# Side-chain replacements in an antibody Fv against replication protein A 14 kDa subunit

The target was the replication protein A 14 kDa subunit from Clupeocephala.

Target (residues unprefixed): MFLPRTRGKKTHSQQRNMSGVFESPKPRINASMLSQHVNRPVCLTGRVEKVHPSGKSFTLTDGEGKTVSVELNDPLDEELSGIVEVVGMVSNKGAVMATAYTALREEKIPFDLELYNEALKVVHDFPQYYPFQ

Starting Fv (H: heavy, L: light, each numbered sequentially): VH: EVQLQESGPSLVKPSQTLSLTCSVTGDSDFIFTVSWIRKFPGNKLEYMGYIGSAEFIFYHPSLKSRISITRDTSKNQYYLQLNSVTTEDTATYYCASDFEAVWGAGTTVTVSS VL: DIVLTQSPATLSVTPGDSVSLSCRASQSVDNFLHWYQQKSHESPRLLIKYATTLESGIPSRFSGSGSGTDFTLSINSVETEDFGMYFCQQNYGRPDTFGGGTKLEIK

In silico complex, binder last:
Amino acid sequence: MFLPRTRGKKTHSQQRNMSGVFESPKPRINASMLSQHVNRPVCLTGRVEKVHPSGKSFTLTDGEGKTVSVELNDPLDEELSGIVEVVGMVSNKGAVMATAYTALREEKIPFDLELYNEALKVVHDFPQYYPFQ
Amino acid sequence: EVQLQESGPSLVKPSQTLSLTCSVTGDSDFIFTVSWIRKFPGNKLEYMGYIGSAEFIFYHPSLKSRISITRDTSKNQYYLQLNSVTTEDTATYYCASDFEAVWGAGTTVTVSS
Amino acid sequence: DIVLTQSPATLSVTPGDSVSLSCRASQSVDNFLHWYQQKSHESPRLLIKYATTLESGIPSRFSGSGSGTDFTLSINSVETEDFGMYFCQQNYGRPDTFGGGTKLEIK
């Protein structure tokens, strides 16, 4: 069941993270950009493919169809599916060591990962025009 | 639940190619990074390289000209190839996964004429 | 390469003693420093990840501290099964590197 926004149907996000006072700016990336952000915080959006039975890891597939492993400190305490936004540090082996995640809920219009991915490429190719990285 | 096991020759002659296989059993759907590490006589550990998700591959610079790490996901197997070996490549070879939390038993390779 | 220097090379103790093992990095590795135990004829066993986080299944007598360049593995009340080699490893830089190890042996 989707939770509505204030005056109409809208996507609600559910975020779980450890308590933190300050978070570094986190560029939005796809899997092909991981190697450029090793040991740095990123924001990665993708579709959940598999969740480990322990709940301590899962995989995301991005808008280019590339799969990325996500590792958690604490096990998931509920089912995770659909489109998820993950904030975390990129390991030197290409996984995202998550500090937070948010499940996006799709209501009327499904989230278009492929379009999102094309927008990411534009933002990263022309940083002088897109200061919100 | 995940188990890794190295296999391959225990003896290789100088100038030949060392080929090792890491076989993964158990919950292999959740293995995305396999690393190769070797331990020399005298207990020195060397990180040789890895293959990860999104084709994230790395080779130790000192080995880059002669090492290859590949995989066959249909067989749940990972491969190490080291060309032009010398006696200095004598070591115990390990594969490891999950950020080196899961290690194979290791296989000892001697390079000798 | 980031060099990890472990000290002491050998530490002789009696079961029940508490000990600390040192690992110093040649440059900052932030918290990307991990600790392993390796007993004779066994594969390395991950104890501590990211300087301070105890790996699942590892006894609570093991703890890690430090960040940047100076790191410590502590064992509170050493047990007979704890004797063996201990290695630190960093995965901040490329290549990953290991320290030379500390041998924990019975006195």
């Amino acid at each position: 069941m989707f939770l509505p926004r204030t005056r109409g149907k809208k996507t609600h996000s559910q975020q779980r993270n450890m308590s933190g006072v300050f978070e570094s700016p986190k560029p939005r990336i796809n899997a092909s950009m991981l190697s450029q952000h090793v040991n740095r915080p990123v924001c990665l959006t993708g579709r959940v493919e598999k969740v480990h039975p322990s709940g301590k890891s899962f995989t995301l597939t991005d808008g280019e169809g590339k799969t990325v492993s996500v590792e958690l400190n604490d096990p998931l305490d509920e089912e995770l599916s659909g489109i998820v936004e993950v904030v975390g540090m990129v390991s030197n082996k290409g996984a995202v060591m998550a500090t937070a995640y948010t499940a996006l809920r799709e209501e009327k219009i499904p989230f278009d990962l492929e379009l999102y991915n094309e927008a990411l490429k534009v933002v990263h190719d022309f940083p002088q025009y897109y200061p919100f990285q | 639940e995940v188990q890794l096991q190295e296999s391959g020759p225990s003896l290789v002659k100088p100038s030949q190619t060392l080929s090792l296989t890491c076989s993964v059993t158990g919950d292999s759907d959740f293995i995305f990074t396999v690393s190769w590490i070797r331990k020399f006589p005298g207990n020195k550990l060397e990180y040789m390289g890895y293959i990860g998700s999104a084709e994230f591959i790395f080779y130790h610079p000192s080995l880059k000209s002669r090492i290859s790490i590949t995989r066959d996901t249909s067989k749940n197997q990972y491969y190490l190839q080291l060309n032009s070996v010398t006696t200095e490549d004598t070591a115990t070879y390990y594969c490891a996964s999950d950020f080196e939390a899961v290690w194979g038993a290791g296989t000892t390779v001697t390079v000798s004429s | 390469d980031i060099v990890l220097t472990q000290s002491p090379a050998t530490l002789s103790v009696t079961p029940g003693d508490s000990v600390s093992l040192s690992c110093r990095a040649s440059q900052s590795v932030d918290n990307f420093l991990h600790w392993y135990q390796q007993k004779s004829h066994e594969s390395p066993r991950l104890l501590i990840k990211y300087a301070t986080t105890l790996e699942s299944g590892i006894p609570s007598r093991f703890s890690g501290s430090g960040s940047g360049t100076d790191f410590t593995l502590s064992i509170n009340s050493v047990e007979t099964e704890d004797f063996g080699m201990y290695f630190c490893q960093q995965n901040y830089g490329r290549p990953d590197t290991f320290g030379g190890g500390t041998k924990l042996e019975i006195k």

Every structure and effect here came from computer prediction, with nothing measured in a lab.

## Design 1

Together, H:G52R, H:F99Y and L:G93D were predicted to diminish binding sharply. In the parent, the starting Fv, H:Phe99 rested against Glu71 and Ala95, while H:Gly52 grazed Lys93 and L:Gly93 grazed Asn92. Side chains replacing the glycines may have crowded that target loop, but no reliable pose emerged to show it.

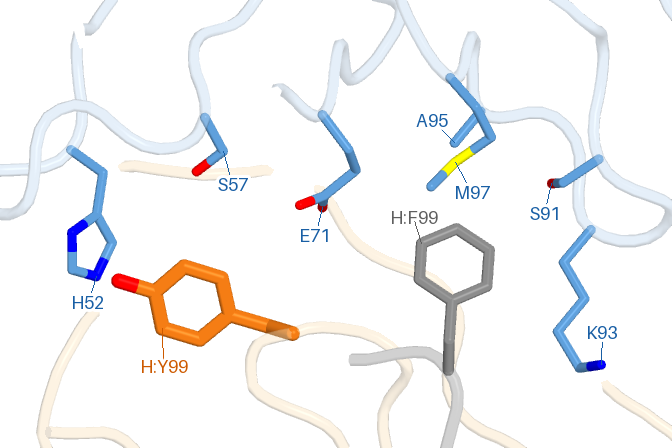
H:F99Y overlaid on the parent's pose near Glu71 and Ala95, with the old side chain gray, the new orange and target residues blue. Throughout, dashed lines are the polar contacts of just the one model drawn; a bond that most other predictions lack is treated as absent in the text.

## Design 2

H:F32S, H:F56N and L:D96Q were expected to hurt badly. H:Phe32 had covered Thr59 and Ser69, H:Phe56 had lain against Leu34, Ser35 and the Asn92–Gly94 loop, and L:Asp96 had salt-bridged Lys93. The variant's placement was uncertain, but losing both aromatic packing and a charge pair was a plausible cause.

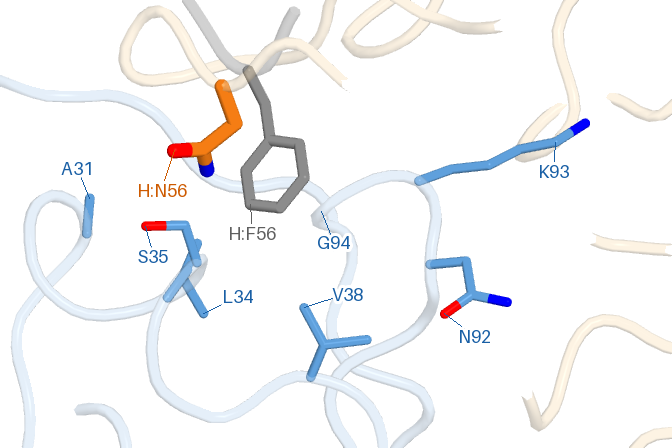
H:F56N beside Leu34, Ser35 and Lys93.

## Design 3

Predicted binding diminished with H:Y50H, H:F99Y and L:Y92M. H:His50 still touched Lys93 but lost tyrosine's hydrogen bond to the Asn92 backbone. L:Met92 kept its backbone bond to Asn39 without the ring's packing, and H:Tyr99 traded Ala95 for Lys93. Any of these could have contributed.

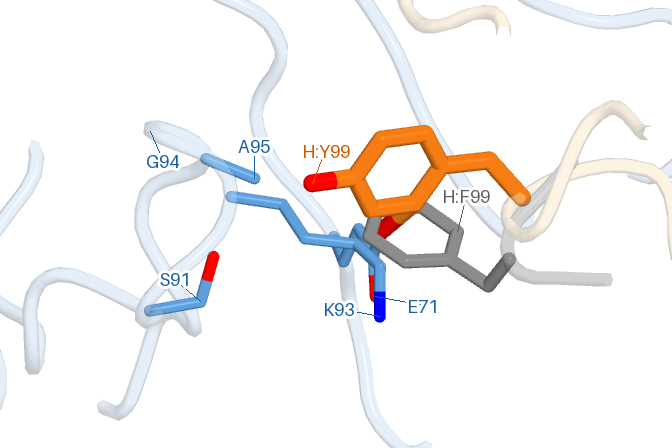
H:F99Y near Glu71 and Lys93, with the parent overlaid on the new pose.

## Design 4

Combining H:D29Q, H:Y50E and L:F32H was expected to hurt severely. The replacements removed the charge pairing H:Asp29 with Lys50, the H:Tyr50 ring against Lys93, and the phenyl group against Asn39. Glutamate near Lys93 might look complementary, but the complex could not be modelled confidently.

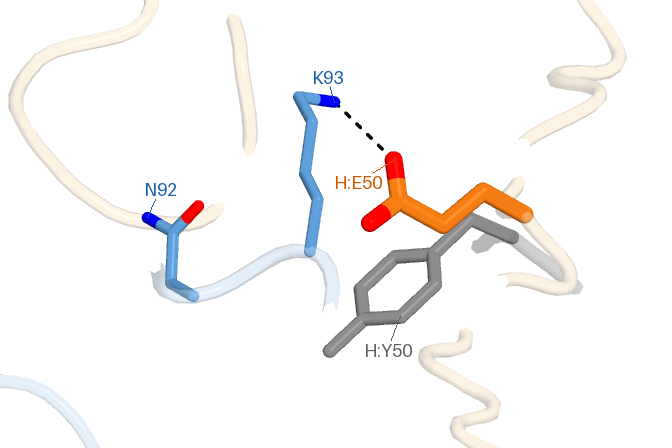
H:Y50E beside Asn92 and Lys93.

## Design 5

H:D29P, H:Y50G and H:E100N greatly diminished predicted binding, leaving no trustworthy pose. H:Glu100 had lacked a stable target contact, so the likelier costs were the Lys50 salt bridge and tyrosine's hold on Asn92 and Lys93.

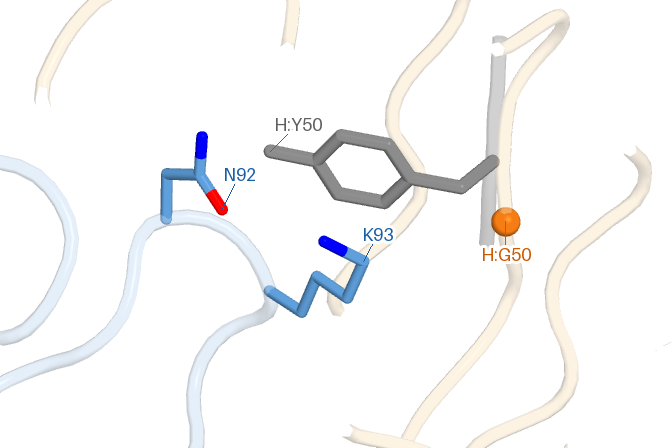
H:Y50G next to Asn92 and Lys93.

## Design 6

The replacements H:G52I, H:S53T and H:F56L were expected to hurt considerably. H:Ser53 had hydrogen-bonded to the Gly94 backbone, and H:Phe56 had leaned on the same loop. Added branching or the missing ring might have spoiled the fit of CDR-H2, though the new geometry remained unresolved.

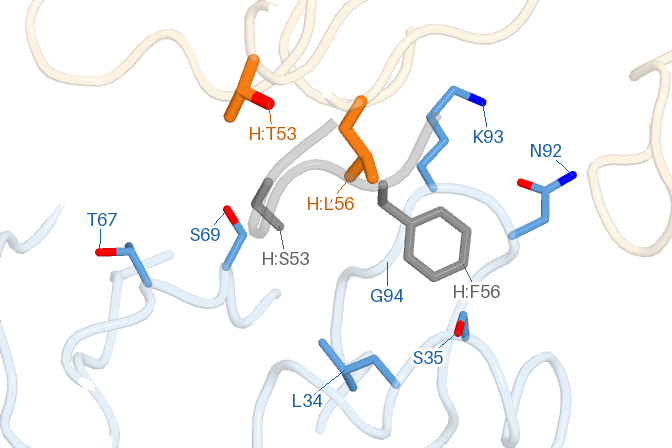
H:F56L and H:S53T near Leu34, Thr67 and Gly94.

## Design 7

With H:D29Y, H:F56N and L:Y92W, binding was predicted to diminish. H:Tyr29 touched Lys50 but could not form a salt bridge. The small, polar H:Asn56 gave up the Leu34 patch and only brushed Lys93, which also lost its hydrogen bond from H:Tyr47. L:Trp92 preserved the Asn39 contacts, suggesting that the cost lay in the heavy chain.

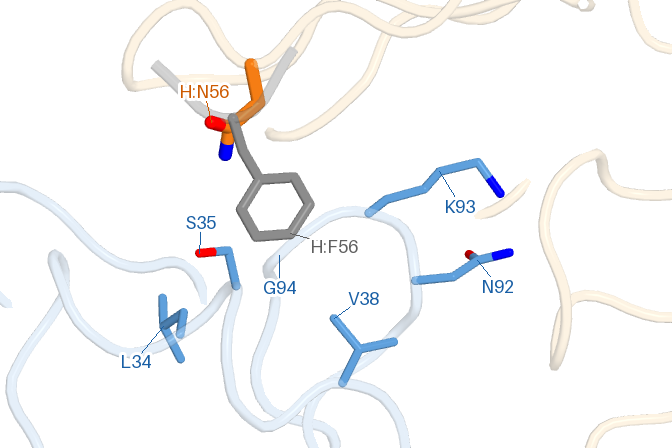
H:F56N with Leu34, Ser35, Val38 and Lys93.

## Design 8

H:D29T, H:Y50P and L:Y50F were expected to hurt greatly, and gave no dependable pose. Phenylalanine could in principle have kept L:Tyr50's packing against Met97. Threonine, however, lacked the charge for Lys50, and proline could hardly reproduce H:Tyr50's reach to Asn92.

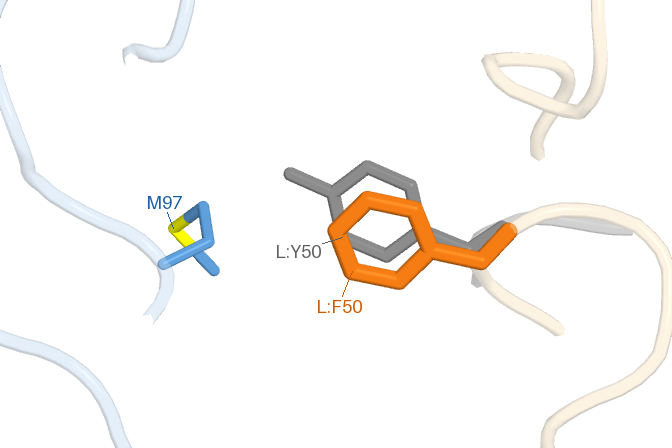
L:Y50F near Met97, overlaid on the parent's pose.

## Design 9

Introducing H:F30M, H:F99L and H:E100Q diminished predicted binding. H:Phe30 had spread across Lys50 through Pro53, and H:Phe99 had met Glu71 and Ala95. Aliphatic side chains may have covered less of this surface, but the pose was too uncertain to tell.

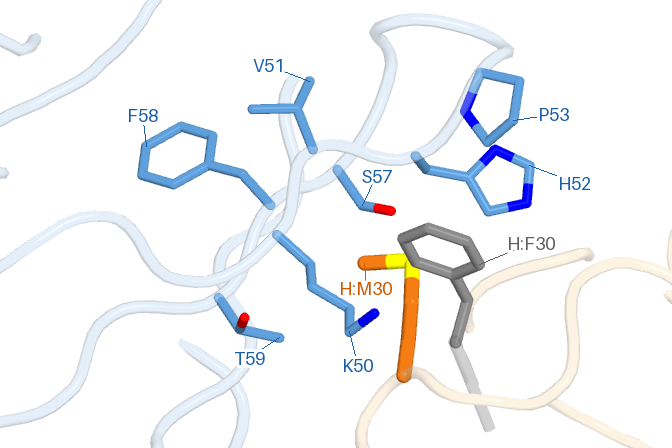
H:F30M alongside Lys50, Val51, His52 and Pro53.

## Design 10

H:S53I, H:A54E and H:F56W were predicted to boost binding. H:Ile53 exchanged serine's Gly94 hydrogen bond for packing against Thr67. Where alanine had hardly reached the target, H:Glu54 lay along Lys66 and Thr67 and hydrogen-bonded to the Thr67 backbone. H:Trp56 kept an aromatic face against Leu34 and Ser35.

The wider footprint apparently outweighed a new close approach between the like charges of H:Asp98 and Glu71. This design became the parent.

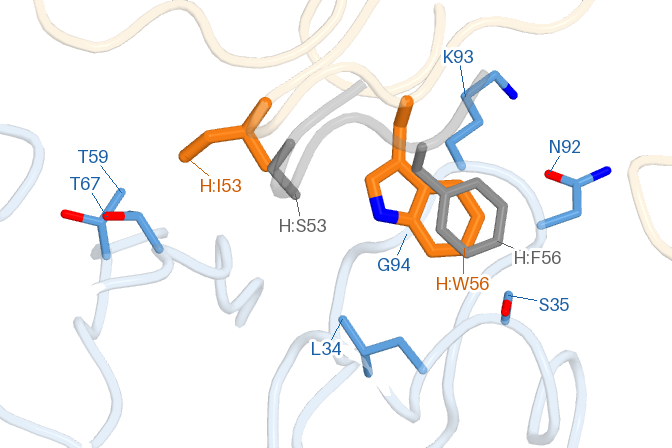
H:F56W and H:S53I near Leu34, Ser35, Thr67 and Gly94.

## Design 11

Adding H:T33S, L:Y50R and L:N91V was expected to help. L:Arg50 replaced tyrosine's Met97 packing with a salt bridge to Glu71 and a hydrogen bond to Asn73, and H:Asp98 no longer sat close to Glu71. L:Val91 retained the backbone bond to Asn92.

Around Lys93, H:Ser33 lost threonine's packing and H:Tyr47 its hydrogen bond, while H:Tyr50 gained a bond to the backbone. Better charge matching at Glu71 was a reasonable explanation, although no replacement was tested alone. All three were carried into the new parent.

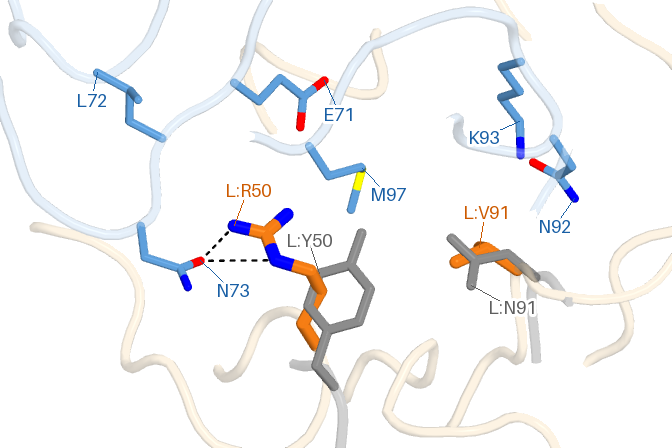
L:Y50R and L:N91V with Glu71, Asn73 and Asn92.

## Design 12

Predicted binding diminished steeply with H:F32W, H:D98S and L:R50P. Proline erased arginine's links to Glu71 and Asn73, touching Thr99 in a shifted pose. H:Trp32 left Thr59, H:Ser98 left Lys93, and H:Glu54 lost Lys66, so the disruption extended beyond the replaced residues.

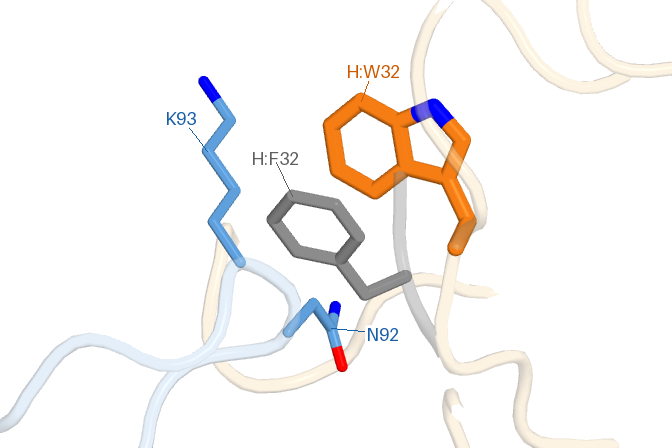
H:F32W near Asn92 and Lys93, with the parent overlaid on the new pose.

## Design 13

H:F32Y, H:F99L and H:E100D were expected to make little difference. H:Tyr32 lost the Thr59 packing, and H:Asp100 lost the parent's hydrogen bond to His52. H:Leu99 stayed on Glu71 while swapping His52, Lys56 and Ser57 for Lys93 and Ala95, perhaps compensating. The parent was retained.

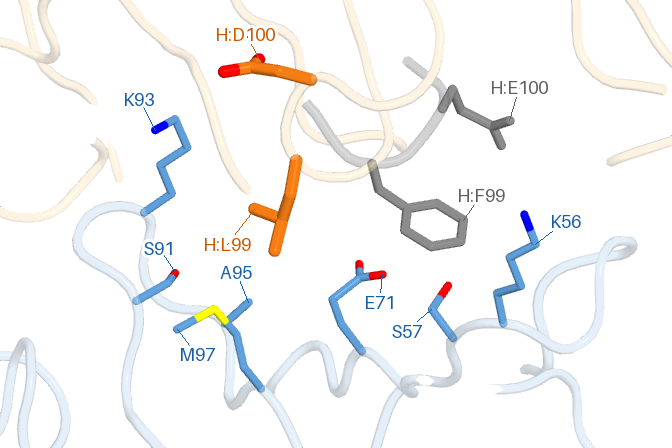
H:F99L and H:E100D near Glu71, Lys93 and Ala95.

## Design 14

The combination of H:D27I, H:E100Y and L:F32Y was predicted to diminish binding markedly. Each new side chain found packing: H:Ile27 on Pro53, H:Tyr100 on His52, and L:Tyr32 on Asn39 and Met97 instead of Met89.

However, the hydrogen bonds to His52 and the Lys93 backbone disappeared, H:Phe30 lost Pro53, and H:Phe32 lost Thr59. The new contacts seemingly came at the expense of more useful ones.

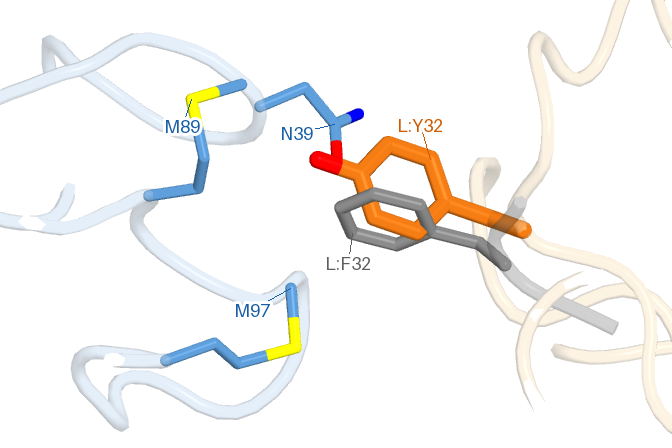
L:F32Y among Asn39, Met89 and Met97.

## Design 15

H:D29E, H:F30Y and L:K49Y were expected to hurt substantially. In this parent, H:Asp29 bonded to Lys50 through its backbone, H:Phe30 covered Lys50 through Pro53, and the framework residue L:Lys49 salt-bridged Glu71. Removing that positive charge may have mattered, but without a credible pose the conservative heavy-chain replacements remained suspects too.

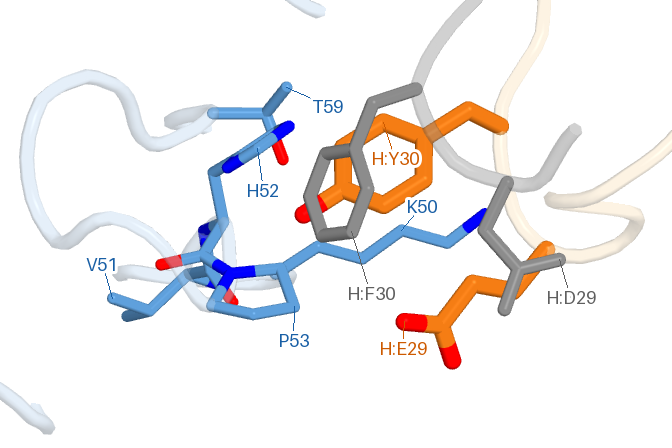
H:F30Y and H:D29E near Lys50 through Pro53, overlaid on the parent's pose.

## Design 16

With H:Y50R, H:D98G and L:R94K, predicted binding diminished drastically. H:Tyr50 and H:Asp98 had both pressed against Lys93, and L:Arg94 had hydrogen-bonded to the Asn92 backbone. Adding a cation and removing an acid beside Lys93 could have caused repulsion, though no convincing arrangement was found.

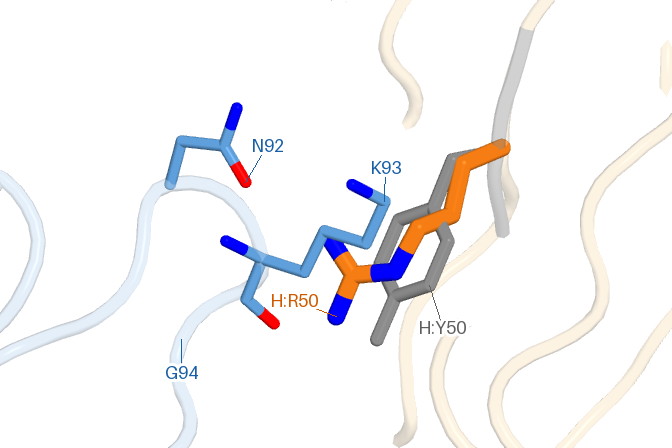
H:Y50R near Asn92, Lys93 and Gly94, overlaid on the parent's pose.

## Design 17

H:F99P, L:V91Y and L:G93I left predicted binding roughly unchanged. H:Pro99 kept only the Glu71 contact, and L:Tyr91 preserved the backbone bond to Asn92, which L:Ile93 lost at its own position. Some contacts with Lys93 and Met89 also vanished, so the contacts did not explain the tolerance. The parent stayed.

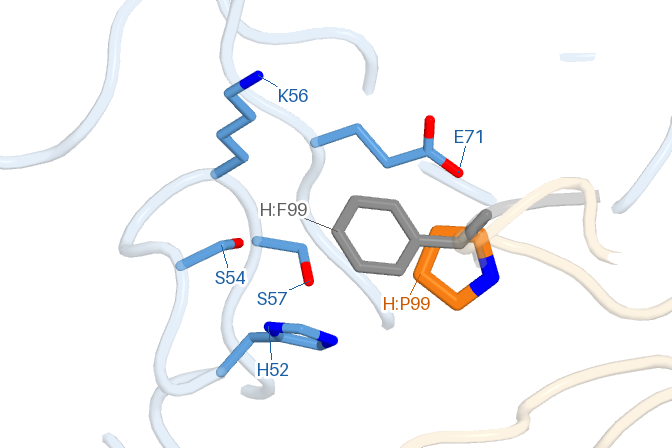
H:F99P beside His52, Lys56, Ser57 and Glu71.

## What the predictions favored

Design 11 was the best overall, carrying H:T33S, H:S53I, H:A54E, H:F56W, L:Y50R and L:N91V. It was predicted to bind far better than the start, with moderate confidence in its modelled interface.

Final Fv: VH: EVQLQESGPSLVKPSQTLSLTCSVTGDSDFIFSVSWIRKFPGNKLEYMGYIGIEEWIFYHPSLKSRISITRDTSKNQYYLQLNSVTTEDTATYYCASDFEAVWGAGTTVTVSS VL: DIVLTQSPATLSVTPGDSVSLSCRASQSVDNFLHWYQQKSHESPRLLIKRATTLESGIPSRFSGSGSGTDFTLSINSVETEDFGMYFCQQVYGRPDTFGGGTKLEIK

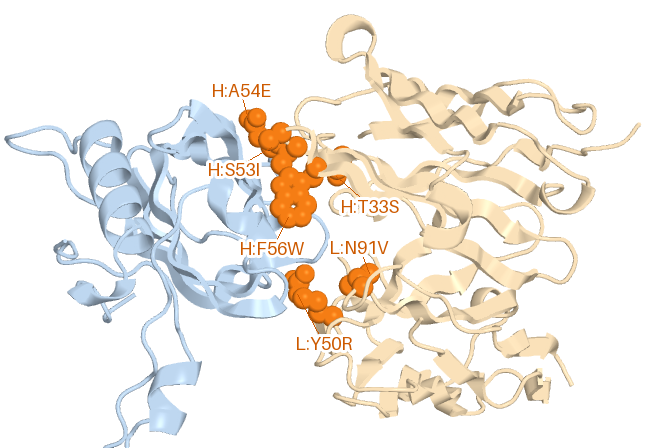
The final complex, with the target pale blue, the binder pale orange and the replaced side chains as orange spheres.

Because replacements always came in groups, each positional preference was an inference. The predictions favored enclosing Asn92 and Lys93 with H:Tyr50, the acidic L:Asp96 and hydrogen bonds from neighbouring CDR-L3 residues. They also favored aromatic packing from H:Phe30 on Lys50 through Pro53 and from H:Trp56 on Leu34, Ser35 and Val38. Longer side chains, H:Ile53 and H:Glu54, reached the Thr67 strand, while the cations L:Lys49 and L:Arg50 complemented Glu71.

Positions H:99 and L:91 accepted quite different side chains in some combinations, the latter probably because it bonded through its backbone. The combinations to avoid were those that replaced H:Tyr50, removed the ring at H:56, added bulk at H:Gly52, or stripped complementary charges from around Glu71 and Lys93.